# A nanobody against a GatB/YqeY domain-containing protein

The target was a GatB/YqeY domain-containing protein from an Acidobacteriota bacterium, possibly a single domain of it.

Target sequence: MKSREKTTVNVLRMILSDLHNRKIAAGEDLDKEQIVAALRTAVKQRREAAEQFSQGGRQDRAEAELGEIEVIKAYLPKLLESDELSAAVDEAIANTGASLPSDMGKVMGQLMSRYQGRVDGKLANALVRQRLAG

Starting nanobody, numbered sequentially rather than by an antibody scheme: QVQLVESGGGSAQPGGSLRLSCAVSGSILFILFLGWFRQAPGKQRELVARISAADGDTNYADSVKGRFTISRDNGWNTVYLQSNSLKPEDSAVYYCNVEAASLADFEEHNYWGQGTQVTVSS

Co-folded model of the target and the binder:
Amino acid sequence: MKSREKTTVNVLRMILSDLHNRKIAAGEDLDKEQIVAALRTAVKQRREAAEQFSQGGRQDRAEAELGEIEVIKAYLPKLLESDELSAAVDEAIANTGASLPSDMGKVMGQLMSRYQGRVDGKLANALVRQRLAG
Amino acid sequence: QVQLVESGGGSAQPGGSLRLSCAVSGSILFILFLGWFRQAPGKQRELVARISAADGDTNYADSVKGRFTISRDNGWNTVYLQSNSLKPEDSAVYYCNVEAASLADFEEHNYWGQGTQVTVSS
Repeated sequence: MKSREKTTVNVLRMILSDLHNRKIAAGEDLDKEQIVAALRTAVKQRREAAEQFSQGGRQDRAEAELGEIEVIKAYLPKLLESDELSAAVDEAIANTGASLPSDMGKVMGQLMSRYQGRVDGKLANALVRQRLAG
Repeated sequence: QVQLVESGGGSAQPGGSLRLSCAVSGSILFILFLGWFRQAPGKQRELVARISAADGDTNYADSVKGRFTISRDNGWNTVYLQSNSLKPEDSAVYYCNVEAASLADFEEHNYWGQGTQVTVSS
């Protein structure tokens, strides 16, 4: 029962140590975007470790890494839901004046900047591509 | 800064119920634990109930098990104590407690509310 609680607390404390070190290295307070980026990096690193453990036959360690990802995800910004994302995509297209598939980059750039980590990039890309087709 | 504001205290008859609430606000990065402590006159402050923010595991003082329930609202930064079957021995000032990492220094701190009085008539 308590082993998940200990793992959760340990993961959070490791993240706190990393954030503390990043603040020292920067010489200034971290803003929310920098904190979110650090959390997403921590997720990415654990996903990569889980793949390596699984390929090496260590499924128990792979599952431990995946469990730690779920802890970190609890503190990441909540993603836009389907209807919110669709509206955000339409807004970004209008604001950038995009009309052609070659405009994808500027639409995605504004979308990601405006919503700061709340956008599922794969879903957003599909929607923007759909809107700009033809 | 972090602030904890308790509410829901007051007077009750033996066998009655009160629901205590604590609103948590301020520059918090992670909440690790939320809890309720109490202090009766002439006594030391004691743990009543505690809940882990991450997995929801709870811990209760023996004197309140089966009568009190700690809970929280997901994503709302509020912790509750449902206090049923109240006894005169439950009369105390109840304090909200949060163990959390601060956005200001990325360190763990214990934060305390101002306290709310619960009085159960004898």

Every structure and every effect on binding described here came from computation, and none was measured in an experiment.

## Position 57 and the CDR1 phenylalanines

Round 1 swapped D57I in the binder's CDR2, which presumably left binding on par with the template (the best design so far, here the starting one). D57 had sat close to the target's E5, one negative charge beside another. Isoleucine removed that pairing but only grazed target M1. Relieving like charges can help, but here it apparently counted for little.

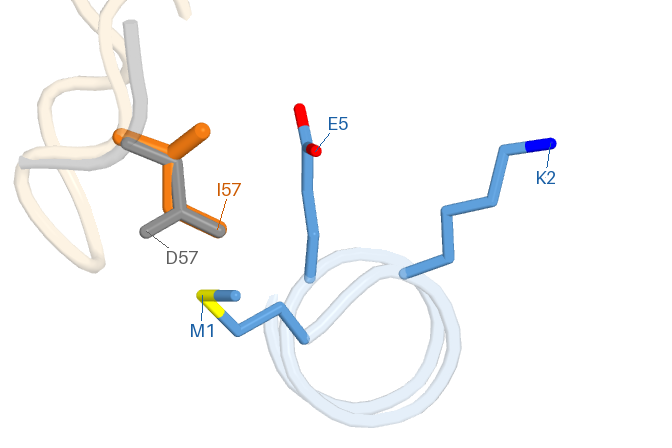
D57I near target M1, K2 and E5, with the old side chain in gray, the new one in orange and target residues in blue. Here and below, any dashes link polar atoms that lie close in one sampled model; the text follows the consensus of the predictions, so the two can differ.

Round 2 combined F30N and F33P in CDR1, and the prediction was a regression from the template. F30 had rested on a hydrophobic patch formed by target L12, I15, L16 and Y75, while F33 lay against target E5 and V9. The variant could not be placed on the target with confidence. Asparagine is a poor partner for a greasy surface, and proline restricts the backbone, so either swap or both could have been responsible.

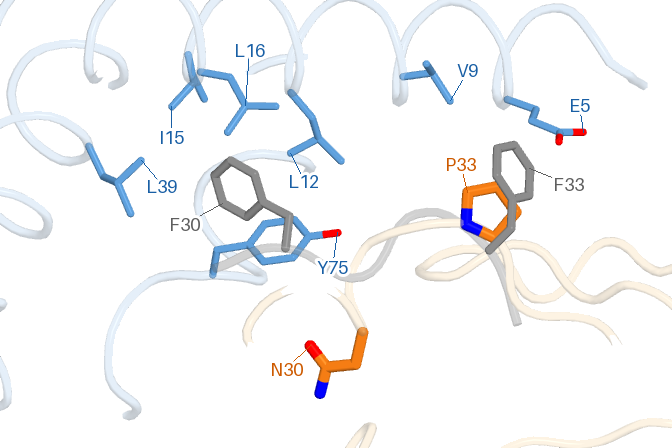
F30N and F33P laid onto the earlier design's pose, with target E5, V9, L12, I15, L16, L39 and Y75.

In round 3, after D57N, predicted binding remained comparable. Asparagine kept roughly the shape of aspartate without the charge that had neighbored target E5. It made only glancing contact with target R4, and the template was unchanged.

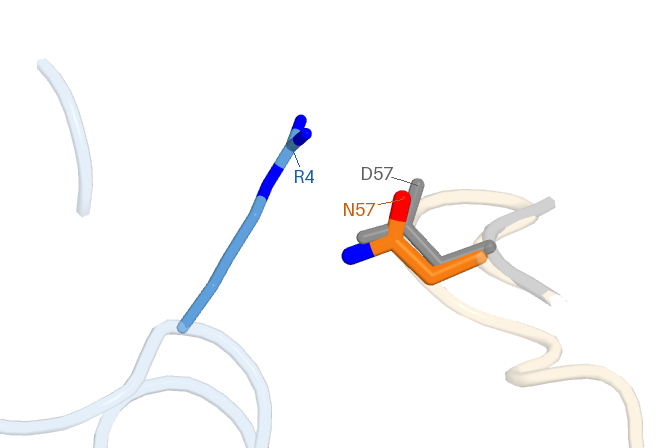
D57N beside target R4, with the old binder laid onto the new pose.

Round 4 tried D57S, which was also expected to bind about as well as the template. The small serine shed the charge near target E5 and just brushed target M1. With hydrophobic, amide and hydroxyl side chains all giving similar results, position 57 seemed to contribute little in the starting design.

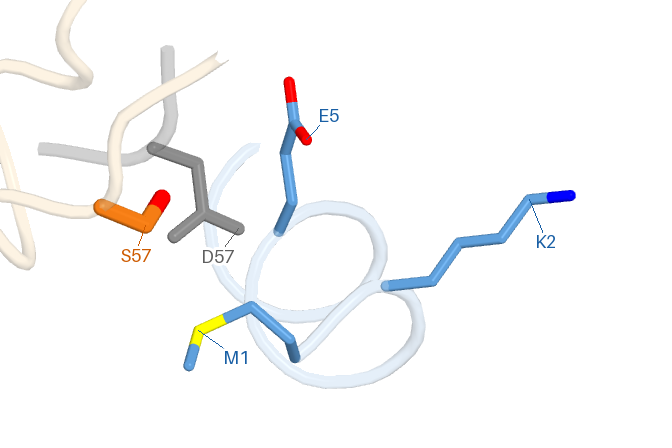
D57S with target M1, K2 and E5.

Round 5 was F30L in CDR1, modelled as a step back from the template. Leucine kept the position hydrophobic but gave up the ring that had covered target L12, I15, L16 and Y75. No reliable binding arrangement emerged, so there were no new contacts to examine. Hydrophobicity alone was apparently not enough at this position.

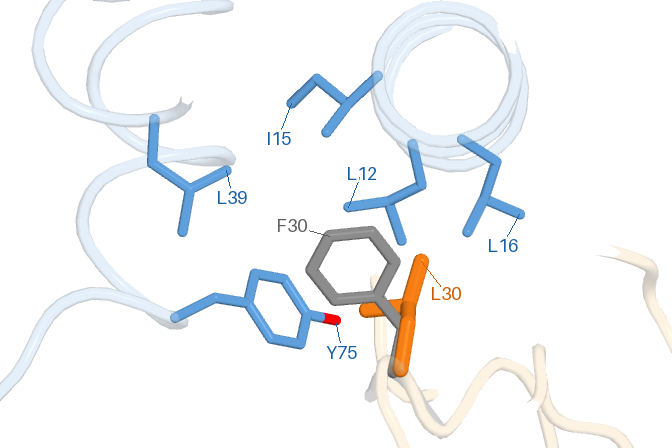
F30L laid onto the earlier design's pose, with target L12, I15, L16, L39 and Y75.

## The loops facing the target's helical surface

In round 6, with A101K in CDR3, predicted binding deteriorated. A101 had nestled against target L16, and the lysine variant's placement on the target was uncertain. A long, charged side chain probably fitted badly where a methyl group had met a leucine, although size and charge could not be told apart as causes.

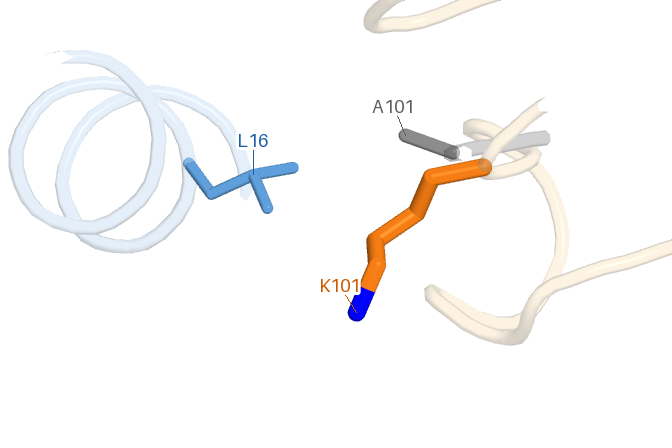
A101K beside target L16.

Round 7 made the CDR2 swap S52T, which presumably made the binder superior to the template. Serine had leaned on target E5, whereas threonine, with its extra methyl group, met target T8. Elsewhere, binder F30 reached target L19, and the framework residue W76 settled against target A74 and Y75. These distant gains suggested that the branched side chain adjusted how the whole binder sat. S52T was carried forward.

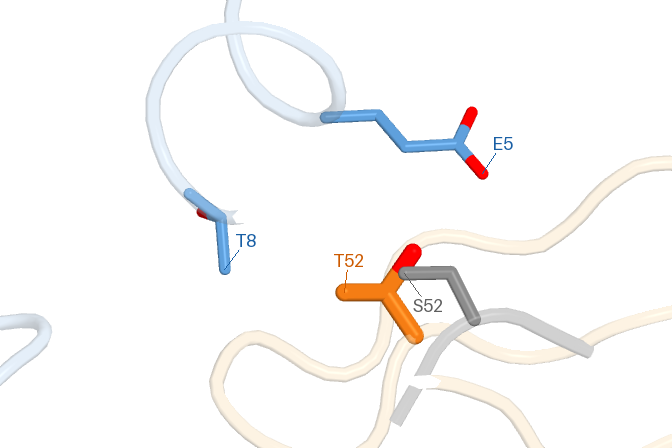
S52T with target E5 and T8.

Round 8 paired F30I with L32F in CDR1, for a large predicted improvement on the template. F30 had by then spread across target L12, I15, L16, L19, L39 and Y75, and the smaller isoleucine kept L12, L16 and Y75. L32 had touched target V9 and L12, and phenylalanine held both while extending to R13, whose long side chain can lie against a ring.

Around them, binder L29 picked up target L19, binder F106 picked up target L16, and binder D55 formed a salt bridge with target R4. Binder T52 lost its packing against target T8. Moving the aromatic bulk from position 30 to 32 may have let the loop fit more closely, but neither swap was tested alone, so the credit belonged to the pair. Both entered the template.

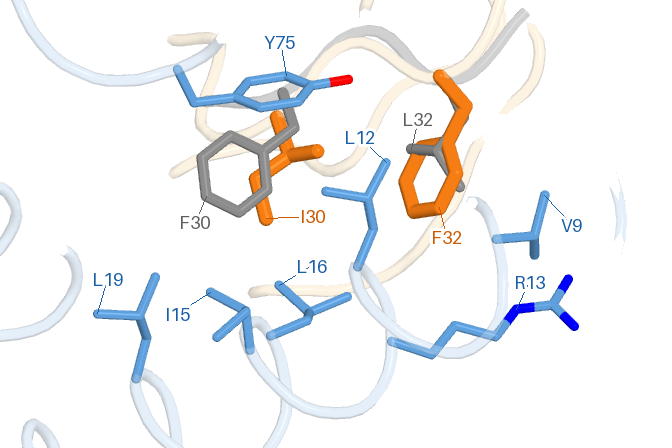
F30I and L32F with target V9, L12, R13, I15, L16, L19 and Y75.

In round 9, after D55T in CDR2, computed binding improved. The aspartate's salt bridge with target R4 gave way to threonine packing against the same arginine, and binder D57 now packed against R4 too. An exposed salt bridge is often worth little because water competes for both charges, so the closer packing may have outweighed its loss. D55T was kept.

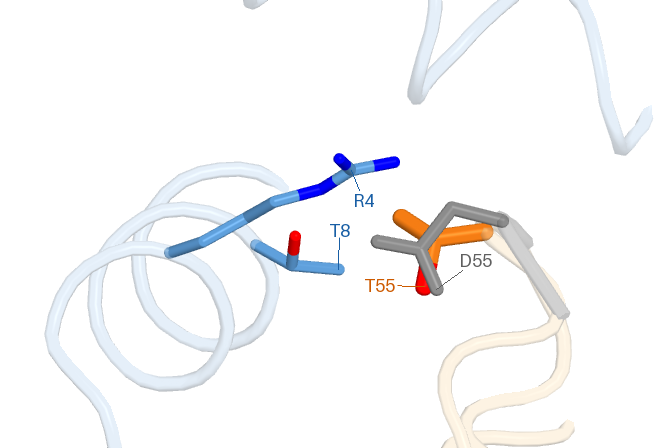
D55T with target R4 and T8.

## CDR1 on the hydrophobic patch

Round 10 tested F32Y, which presumably left the binder on par with the template. Phenylalanine had contacted target V9, L12 and R13, while tyrosine retained only L12. Binder F106 also slipped away from target L30. The thinner contacts did not explain the even result, but the added hydroxyl was apparently tolerated. F32 stayed in the template.

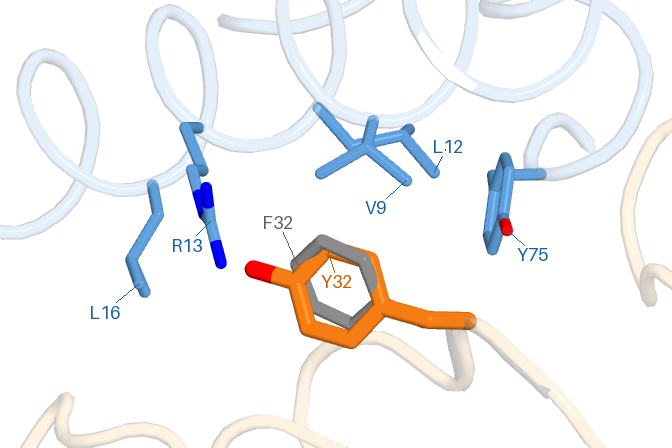
F32Y with target V9, L12, R13, L16 and Y75.

Round 11 combined I30W in CDR1 with D57Y in CDR2, and the prediction was a large regression. Tryptophan kept the isoleucine's contacts with target L12, L16 and Y75 and added I15 and L39. Tyrosine gave up the aspartate's packing and salt bridge with target R4 and lay against target K2 and E5 instead.

Binder F32 gained target L16, and binder T52 packed against target E5 and hydrogen-bonded to it. However, binder L29 left target L19, binder F33 left target E5, and the backbone of binder I31 lost its hydrogen bond to target Y75. The bulky indole may have displaced CDR1, or the R4 salt bridge may have mattered in this template. The round could not separate these explanations, but it showed that new contacts need not mean better predicted binding.

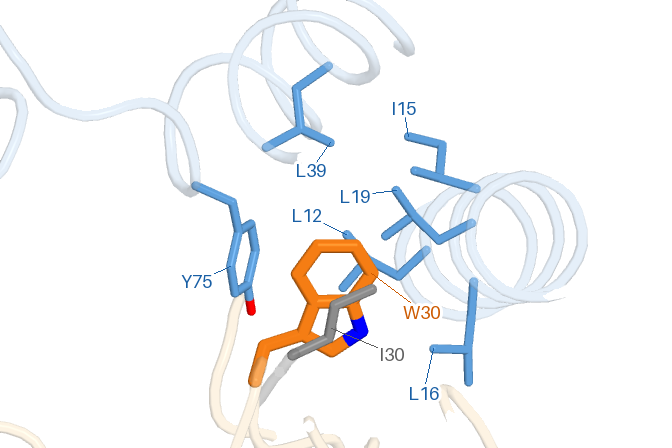
I30W with target L12, I15, L16, L19, L39 and Y75.

## CDR2 and CDR1 around target R4, E5 and T8

In round 12, with T55V in CDR2, predicted binding weakened. Threonine had packed against target R4, whereas valine only skimmed target R4, T8 and V71. The two side chains have nearly the same shape, with a methyl replacing the hydroxyl. Since threonine had also outperformed aspartate, this spot seemed to suit a polar but uncharged residue, although no specific hydrogen bond accounted for that.

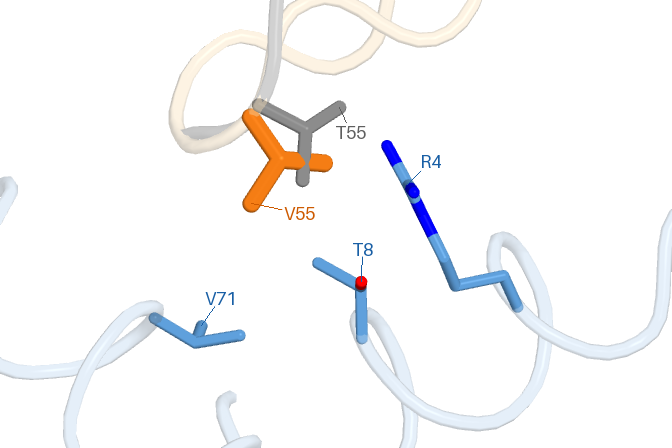
T55V with target R4, T8 and V71.

Round 13 was F33G in CDR1, expected to make the binder far inferior to the template. The ring had covered target E5 and V9, and glycine made no lasting contact. The losses spread: binder L29 came off target L19 and I35, and binder A54 came off target Y75. F33 therefore appeared to brace the surrounding interface as well as supply its own contacts, and glycine's flexibility may have added to the cost.

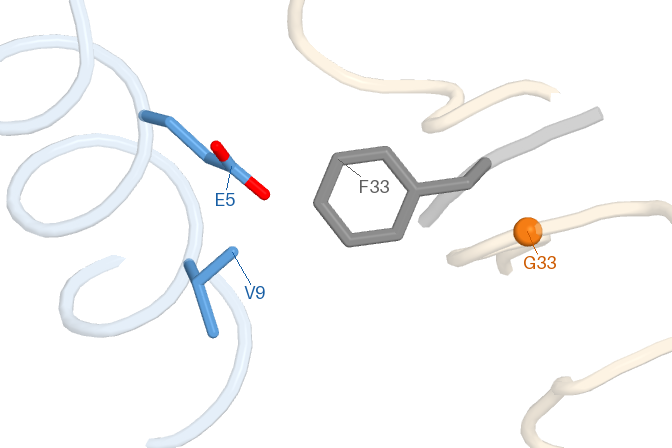
F33G with target E5 and V9.

Round 14 tried T52V in CDR2, and the computed result was essentially no change. In this template, T52 only lightly touched target E5 and T8, while valine packed against E5. Unlike at position 55, the hydroxyl seemed dispensable. What threonine and valine share is a compact side chain branched at the beta carbon. T52 was retained.

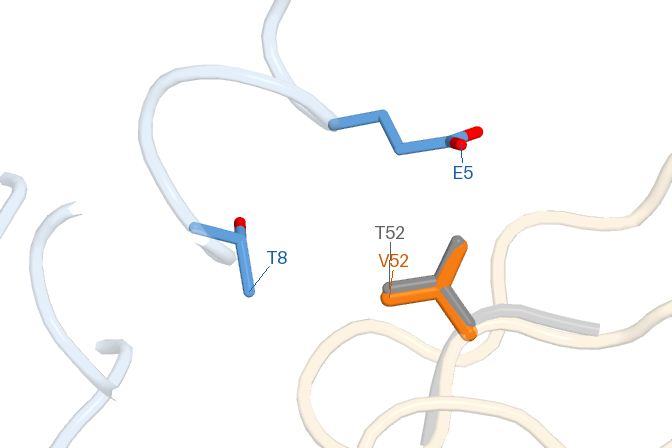
T52V with target E5 and T8.

In round 15, after T52N, predicted binding deteriorated sharply. Asparagine brushed target E5 and T8 much as threonine had, so its own contacts did not explain the drop. Elsewhere, binder L29 gained target L16, but binder F32 lost target R13 and binder D57 lost its packing on target R4. With threonine and valine alike, and serine and asparagine both behind threonine, beta branching at position 52 plausibly helped position the loops.

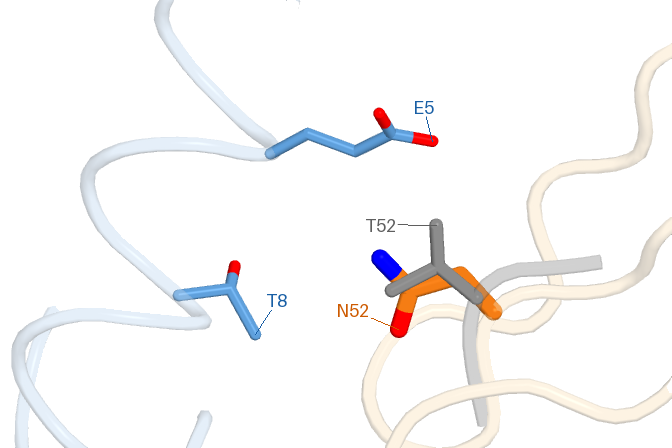
T52N with target E5 and T8.

## What the target wants from a binder

The best design overall came from round 9 and carried F30I, L32F, S52T and D55T. It was predicted to bind far better than the starting nanobody, with a confidently modelled interface.

Final sequence: QVQLVESGGGSAQPGGSLRLSCAVSGSILIIFFLGWFRQAPGKQRELVARITAATGDTNYADSVKGRFTISRDNGWNTVYLQSNSLKPEDSAVYYCNVEAASLADFEEHNYWGQGTQVTVSS

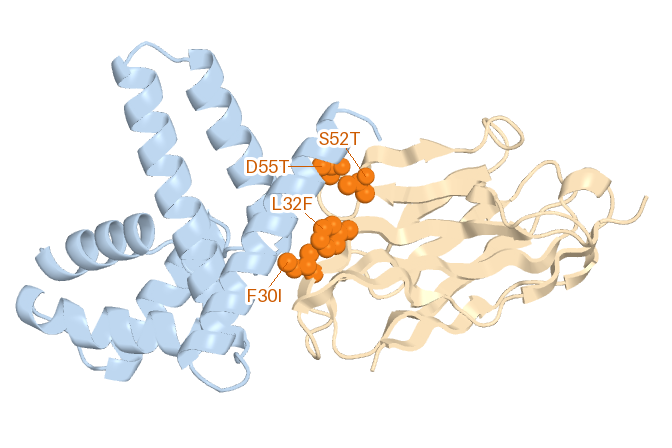
The whole final complex, with the target in pale blue, the binder in pale orange and the side chains that differ from the start as orange spheres.

The predictions favored hydrophobic CDR1 side chains on the target's helical surface. Binder I30 covered target L12, L16 and Y75, and worked in combination with an aromatic residue at 32 against target V9, L12 and R13, where tyrosine was also tolerated. Binder F33 on target E5 and V9 appeared to be an anchor. In CDR2, the predictions favored threonine or valine at 52, and threonine at 55 against target R4. In CDR3, alanine at 101 suited target L16.

Other parts of the modelled interface were never varied, so their preferences remained untested. Binder L29 met target L19 and I35, the backbone of binder I31 hydrogen-bonded to target Y75, and binder A54 and W76 also lay against Y75. Binder F106 spanned target L16, L19, H20, K23 and L30, while salt bridges joined binder R50 to target E5 and binder E108 to target R13. Position 57 was permissive in the starting design, but its aspartate later paired with target R4 and was never swapped alone in that setting.

The predictions argued against glycine at binder position 33, asparagine at 52, valine at 55, lysine at 101 and, in the starting design, leucine at 30. They also disfavored the pairs F30N with F33P and I30W with D57Y. Overall, they favored side chains whose shapes let the loops sit on the target together, over added bulk or hydrophobicity alone.